The starting design was a 64-residue helical minibinder, modelled with its second helix lying across strands and loops of a cyclophilin-like domain-containing protein from Pseudomonadaceae.

Target: MRATWPGLLASMLVLGSYSTMNEAASASSLTENTGMWMTVGEQRFAITLSDNTAARALVALLPLTLDMNDLNRNEKYATLPRALPTQASKPGTIHNGDLMLYGPDTLVVFYTNFDSTYAYTRLGRVNDPARLAQVLGRRGVQVTFSQN

Starting design: QENLERQFFEYLRNRVSVSTEERYIMLQIARRLLDGDDDVDPSDYLTEEQITVLYEFIKEYQSQ

This is the structural model for those sequences.
Amino acid sequence: MRATWPGLLASMLVLGSYSTMNEAASASSLTENTGMWMTVGEQRFAITLSDNTAARALVALLPLTLDMNDLNRNEKYATLPRALPTQASKPGTIHNGDLMLYGPDTLVVFYTNFDSTYAYTRLGRVNDPARLAQVLGRRGVQVTFSQN
Amino acid sequence: QENLERQFFEYLRNRVSVSTEERYIMLQIARRLLDGDDDVDPSDYLTEEQITVLYEFIKEYQSQ
Repeated sequence: MRATWPGLLASMLVLGSYSTMNEAASASSLTENTGMWMTVGEQRFAITLSDNTAARALVALLPLTLDMNDLNRNEKYATLPRALPTQASKPGTIHNGDLMLYGPDTLVVFYTNFDSTYAYTRLGRVNDPARLAQVLGRRGVQVTFSQN
Repeated sequence: QENLERQFFEYLRNRVSVSTEERYIMLQIARRLLDGDDDVDPSDYLTEEQITVLYEFIKEYQSQ
């Protein structure tokens, strides 16, 4: 019988190598899968981050817990612990769930739709913002941002 | 007017030390007051010193 086990063990060793390489690649690709979570009490919102240097710099600060204040019943704001790179532009229309940076360090979460004349650096947006206003409320609120 | 932000920040720079966040808030409140919005109360957001500077600016801006 010439069943020399011709590839069984060798295939397992090769697959083992692929597994270790795949795990290393998966570790490297964790940055590809970094969405951001915004957590308020027991409620958690997924944020899709913008593909820019400011959003990547924000991720490098996570996790962050911020005491956010209310402005105009349409946004929550707080100062970040460090300045981020900026590329400010005027969005024209703000949408519910927009995540923006004013100047180098003022993080803003918008929870209504309105027209704005101000310039911001875009950081991302809340994926499903329908309940955002209700969850955030009209006063100061503690918000935690974390990697997913 | 598009120059309000620049004029206001130049005014603030010589009169009060404020963070980027504080300038942002003061600017938005200044805009609402200049637009005649009587629902805004600056004391909900600002210190007494900041309110004093804010109203001095508005008075001077409106005198132009």

At the center, binder Tyr24 nestled among target Leu71, Glu75, Tyr102 and Tyr120, while binder Leu27 leaned against target Tyr118. The first helix and a loop added contacts at the edges. Below, residues numbered up to 64 are the binder's, and all higher numbers are the target's. Every structure and effect described here came from computational prediction, and none was confirmed by experiment.

The first candidate had asparagine in place of Thr20, a second-helix residue that rested against target Tyr102 and Pro104. This was predicted to stabilize the complex greatly, and it became the working design. Asn20 stayed against Pro104 and hydrogen-bonded to Asp105, Thr106 and the Tyr102 backbone, while binder Phe9 settled onto Tyr102. An amide both donates and accepts hydrogen bonds, which probably suited this polar turn.

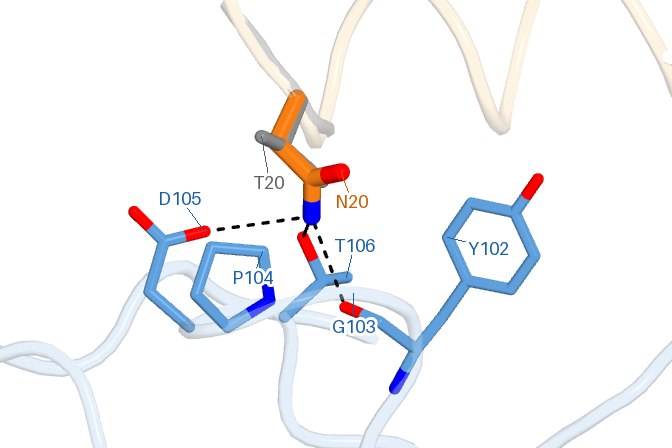
Asparagine in place of Thr20 beside target Tyr102, Pro104, Asp105 and Thr106, with the old side chain gray, the new one orange and target residues blue. Throughout, dashed lines are the polar contacts of just the one model drawn; the discussion ignores those that don't recur across predictions.

Next came aspartate in place of Asn20, the residue making those new hydrogen bonds. It scored far below the working design, and no reliable binding arrangement emerged. Aspartate has nearly the same shape, but it cannot donate hydrogen bonds and would likely be repelled by target Asp105.

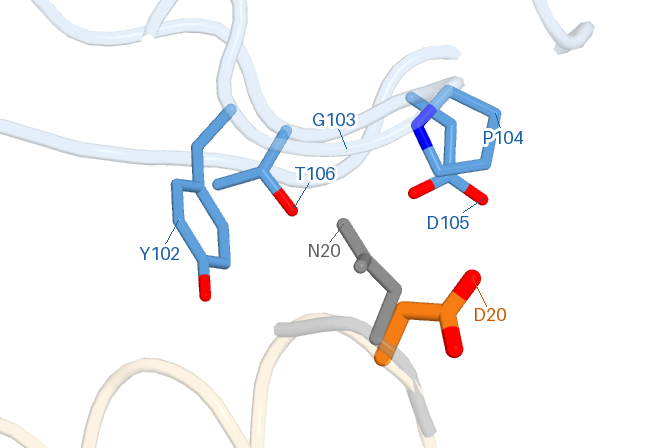
Aspartate in place of Asn20 near target Tyr102, Asp105 and Thr106.

Another candidate combined tyrosine in place of Glu5, leucine in place of Glu21 and methionine in place of Tyr24. The original side chains hydrogen-bonded to target Tyr102, to Thr79, and to Glu75 and Tyr120, respectively. Strong destabilization was predicted, with the binder's placement uncertain. Losing the central aromatic ring and its hydroxyl was a plausible cause, though the substitutions could not be separated.

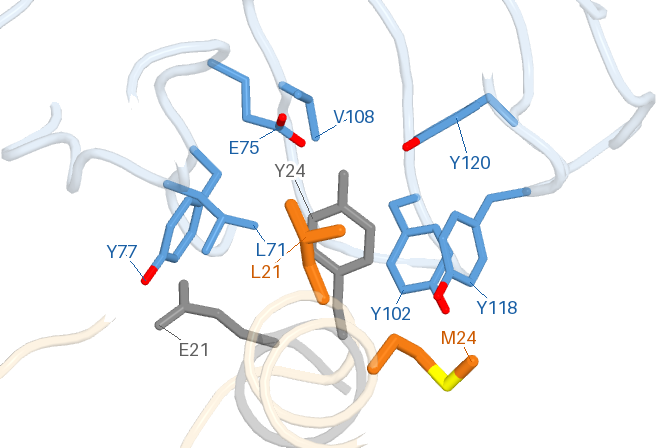
Methionine in place of Tyr24 and leucine in place of Glu21, with target Leu71, Glu75, Tyr77 and Tyr120.

Aspartate in place of Glu21 shortened a side chain that lay against target Tyr77 and bonded to Thr79, while the residue's backbone bonded to Thr106. The candidate fell far below the working design. Asp21 still reached Thr79 but lost the Tyr77 contact and the backbone bond, suggesting that a charge held so close to the helix fitted poorly.

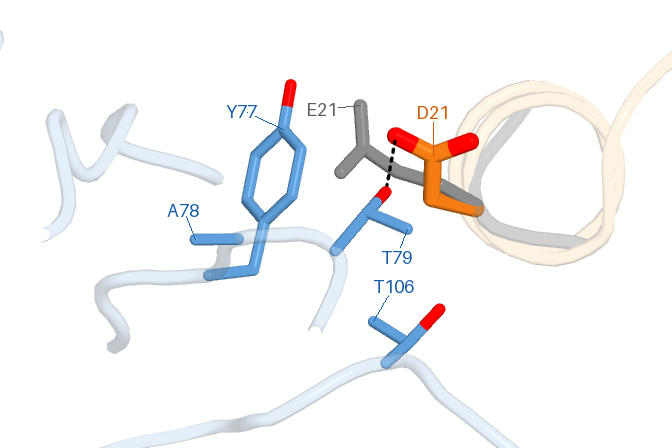
Aspartate in place of Glu21 near target Tyr77, Thr79 and Thr106.

Valine in place of Ile25, which sat against target Leu71 and Tyr77, was paired with glutamine in place of Arg31, which by then only grazed Tyr118. The pair was predicted to stabilize the complex, and both were carried forward. Val25 covered the same hydrophobic patch with less bulk, and Gln31 hydrogen-bonded to Tyr118. Either could have supplied the gain.

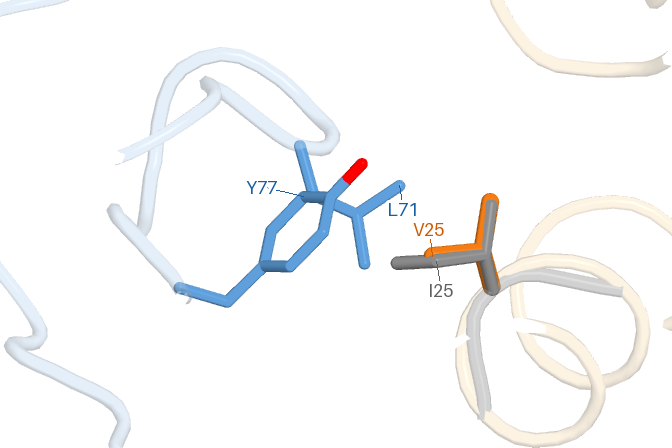
Valine in place of Ile25 beside target Leu71 and Tyr77.

The following candidate had glutamate in place of Leu4, a first-helix residue brushing target Tyr118, and leucine in place of Tyr45, a loop residue resting on Leu71. It scored well below the working design. Glu4 found no stable partner, Leu45 only skimmed the Leu71 area, and the Phe9 contact and Glu21 backbone bond disappeared. Thinner cover over Leu71 may have contributed.

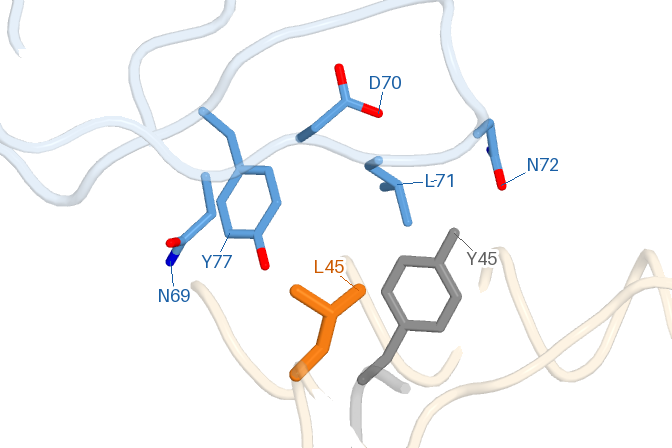
Leucine in place of Tyr45 near target Leu71, Asn72 and Tyr77.

Tryptophan in place of Glu5 came with leucine in place of both Asn20 and Val25. The old residues touched target Tyr102 and Tyr118, the turn around Asp105, and the Leu71 patch, respectively. The model predicted severe destabilization and could not place the binder with confidence. Leucine cannot reproduce the side-chain hydrogen bonds of Asn20, although added bulk elsewhere may also have mattered.

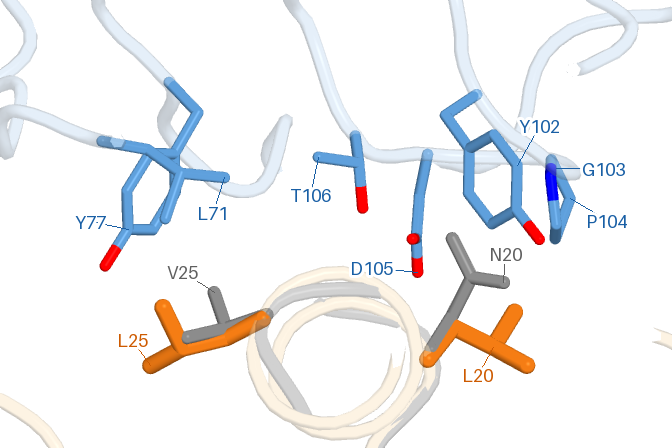
Leucine in place of Asn20 and Val25, overlaid on the earlier pose, with target Leu71, Tyr77, Tyr102 and Asp105.

Aspartate in place of Glu5 and arginine in place of Tyr24 altered two partners of target Tyr102, while isoleucine in place of Val25 restored the original residue against Leu71 and Tyr77. This scored far below the working design, with no dependable docking. Isoleucine had been accommodated before, so suspicion fell on the other two, especially a flexible, charged arginine in a largely hydrophobic pocket.

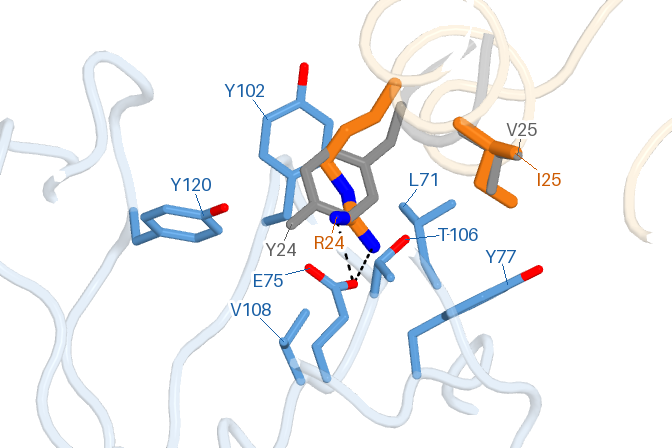
Arginine in place of Tyr24 and isoleucine in place of Val25, with target Leu71, Glu75, Tyr77 and Tyr102.

Valine in place of Glu21 was tried alone, at the position contacting target Tyr77, Thr79 and Thr106. It was predicted to destabilize the complex sharply. Val21 still touched Tyr77 and Thr106 but made no hydrogen bonds, and neighboring Asn20 lost its bonds to Tyr102 and Thr106. Branching next to the backbone may have kept the helix from seating closely.

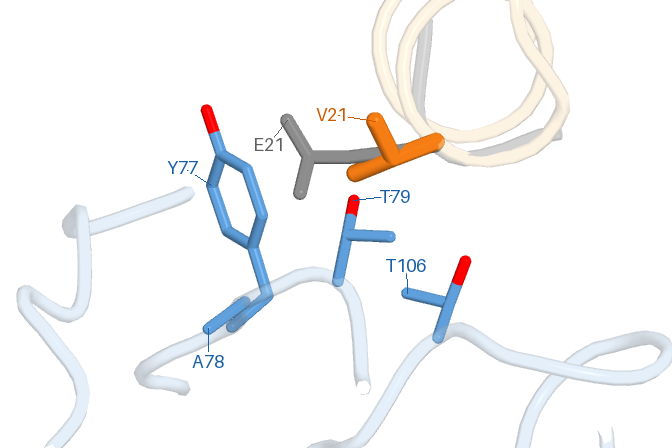
Valine in place of Glu21 near target Tyr77, Thr79 and Thr106.

Arginine in place of Gln28, which lay against target Leu71 and Tyr118 and bonded to Asn72, was combined with valine in place of Ile51, a third-helix residue off the interface. The candidate scored about level with the working design and was not kept. Arg28 preserved the packing and traded the Asn72 bond for a salt bridge to Glu75, apparently an even exchange. Val51 gained no partner.

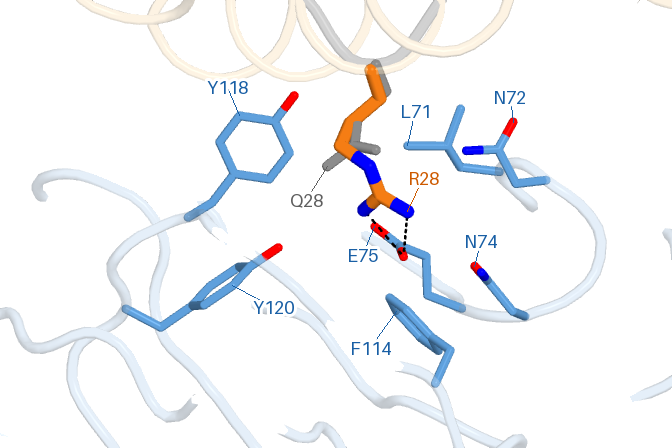
Arginine in place of Gln28 among target Leu71, Asn72, Glu75 and Tyr118.

Glycine in place of Asn20 and valine in place of Glu21 changed the neighbors that bonded to the target's Asp105 turn and to Thr79. A large loss of stability was predicted. Gly20 hardly reached Thr106, and Val21 offered only packing. Valine had already been costly alone, so glycine's share was unclear.

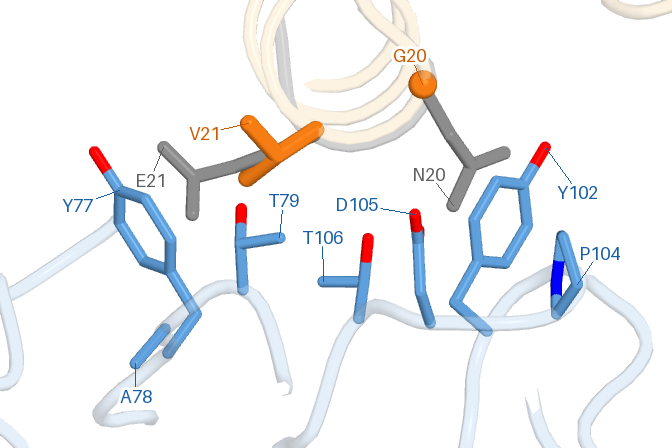
Glycine in place of Asn20 and valine in place of Glu21, with target Tyr77, Thr79, Asp105 and Thr106.

Glutamate in place of Arg32 reversed the charge of a second-helix residue hydrogen-bonded to target Asn72. The result scored far below the working design. Glu32 held no lasting contact, the binder shifted, and both the Gln28 bond to Asn72 and the Glu21 backbone bond to Thr106 were lost. Arginine's long reach and hydrogen-bond donors probably helped hold this end of the helix.

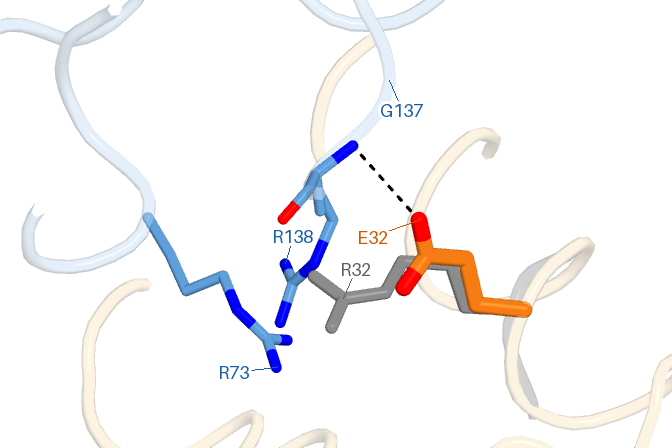
Glutamate in place of Arg32, with the old binder overlaid on the new pose, near target Arg73, Gly137 and Arg138.

Glutamine in place of Asn14 lengthened a first-helix residue that had no regular partner on the target. Predicted stability was essentially unchanged, and the working design stayed as it was. Gln14 also remained clear of the target, which likely explained the indifference.

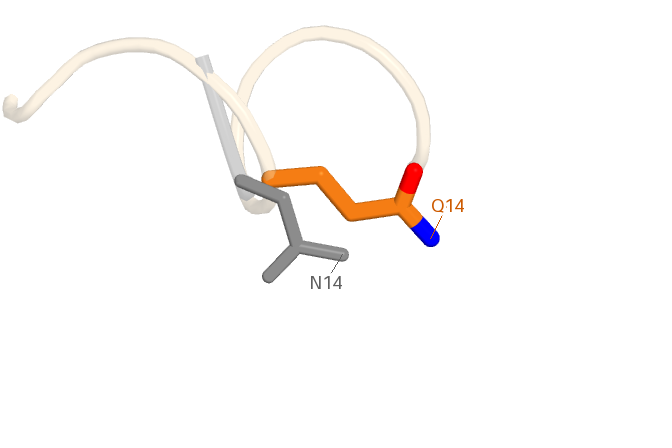
Glutamine in place of Asn14, with no target residue close enough to be drawn.

The next candidate carried alanine in place of Glu21, arginine in place of Gln28 and glutamate in place of Asp44. Glu21 had contacted target Tyr77, Thr79 and Thr106, Gln28 had contacted Leu71, Asn72 and Tyr118, and Asp44, in the loop, had no steady partner. The combination scored above the working design and replaced it. Ala21 gave up Thr79 but kept its packing and its backbone bond to Thr106. Arg28 formed a salt bridge with Glu75, the longer Glu44 formed one with Arg73, and binder Tyr45 bonded to the Asn72 backbone, though Asn20 lost touch with Pro104.

No substitution could be credited alone, but Arg28 had earlier looked neutral, which pointed tentatively to the other two. The result also implied that the Thr79 bonds were dispensable, so their loss did not fully explain valine's cost at position 21.

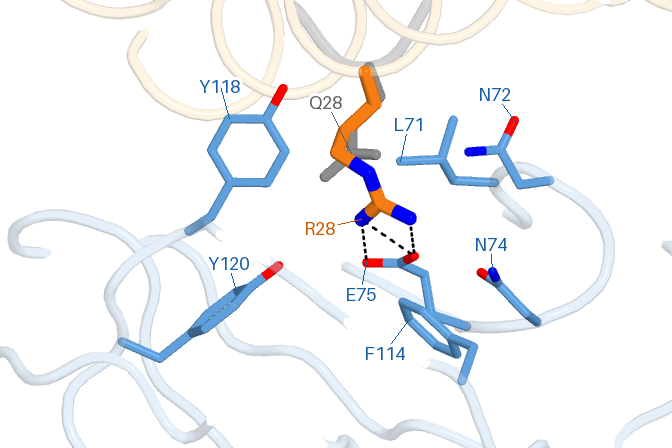
Arginine in place of Gln28 with target Leu71, Asn72, Glu75 and Tyr118.

Valine in place of Ala21 then enlarged the small residue tucked against target Tyr77 and Thr106. This was predicted to destabilize the complex. The packing remained, but the backbone bond to Thr106 vanished, along with the hydrogen bonds of Asn20. That supported the idea that a branched side chain crowded this spot.

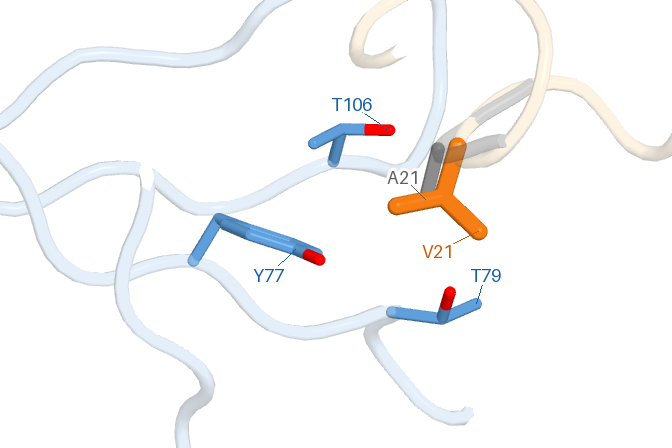
Valine in place of Ala21 beside target Tyr77, Thr79 and Thr106.

Valine in place of Ala21, again facing Tyr77 and Thr106, was also tried with asparagine in place of Asp37 and arginine in place of Gln62, loop and third-helix residues that did not engage the target. The candidate landed far below the working design. The same hydrogen bonds were lost, despite some added packing. Asn37 and Arg62 stayed off the interface, so contacts did not explain the larger drop.

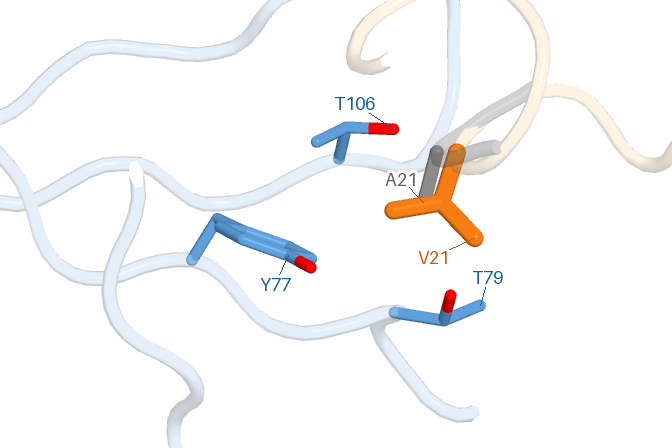
Valine in place of Ala21 near target Tyr77 and Thr106.

Glutamate in place of Arg6, glycine in place of Phe8 and asparagine in place of Asp37 all changed residues without persistent target contacts. Marked destabilization was predicted. The new residues made none either, but Phe9 left Tyr102 and Gln31 lost its Tyr118 bond, while Glu5 gained contacts. Glycine might have loosened the first helix, though the cause was not isolated.

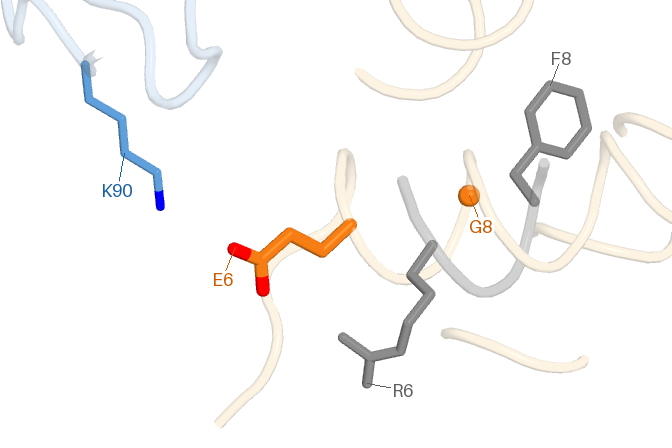
Glutamate in place of Arg6 and glycine in place of Phe8, with target Lys90.

Another combination put leucine in place of Glu2, which grazed target Lys90, serine in place of Asn20, which bonded to the Asp105 turn, and lysine in place of Arg32, which bonded to Asn72. It scored far below the working design. Leu2 had no partner, Ser20 only brushed the turn, Lys32 touched Asn72 without bonding, and Ala21 lost Thr106. New packing elsewhere apparently could not offset the missing hydrogen bonds.

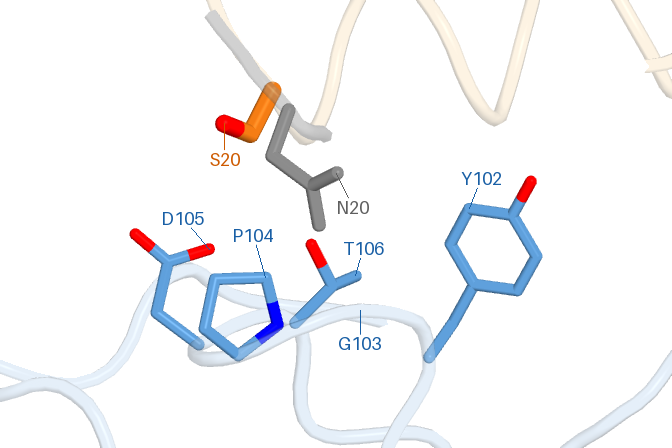
Serine in place of Asn20 near target Tyr102, Asp105 and Thr106.

Valine in place of Ala21, against target Tyr77 and Thr106, was paired with glutamate in place of Arg32, the partner of Asn72. Together they were predicted to destabilize the complex heavily. Both residues still touched those partners, but neither hydrogen-bonded, consistent with the cost each substitution had shown alone.

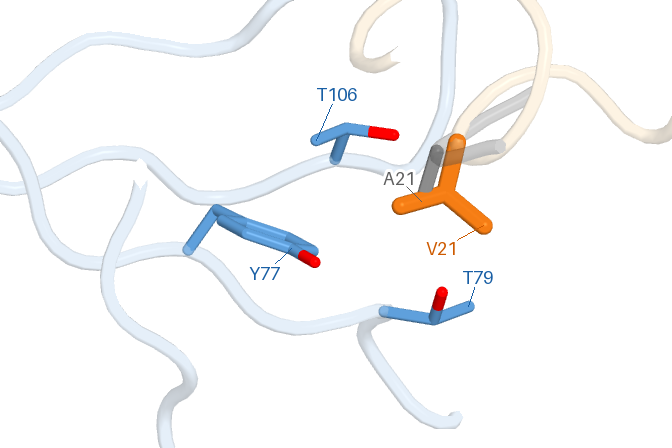
Valine in place of Ala21 with target Tyr77, Thr79 and Thr106.

The best design overall was the working design carrying Asn20, Ala21, Val25, Arg28, Gln31 and Glu44. It scored far above the start, with a confidently predicted interface.

Final design: QENLERQFFEYLRNRVSVSNAERYVMLRIAQRLLDGDDDVDPSEYLTEEQITVLYEFIKEYQSQ

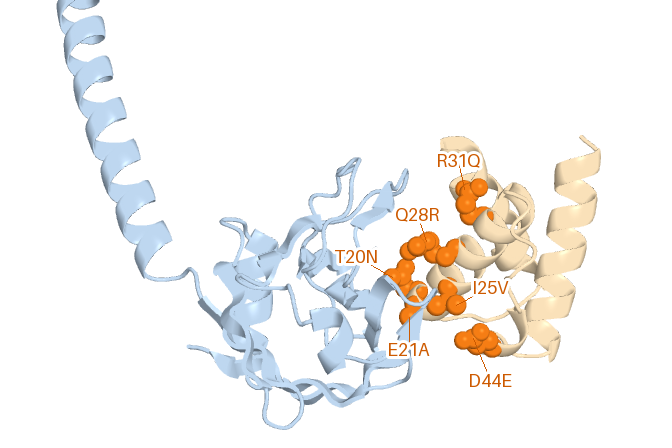
The final complex, with the target pale blue, the binder pale orange and side chains that differ from the start as orange spheres.

The predictions favored a helix with a hydrophobic middle and hydrogen bonds at both ends. The clearest preference was for asparagine at binder position 20, facing target Tyr102, Asp105 and Thr106. Position 21 accepted alanine or glutamate, both of which let the backbone bond to Thr106. In the middle, the favored designs kept Tyr24 bonded to Glu75 and Tyr120, with a modest hydrophobic residue at 25 and Tyr45 covering Leu71, although these positions were changed only in combinations.

Farther along, the predictions favored arginine at 32 for target Asn72 and accepted glutamine or arginine at 28. Gln31 facing Tyr118 and Glu44 facing Arg73 each arrived as part of a gain. The clearest things to avoid were aspartate at 20, aspartate or valine at 21, and glutamate at 32, with replacement of Tyr24 and glycine in the first helix also suspect.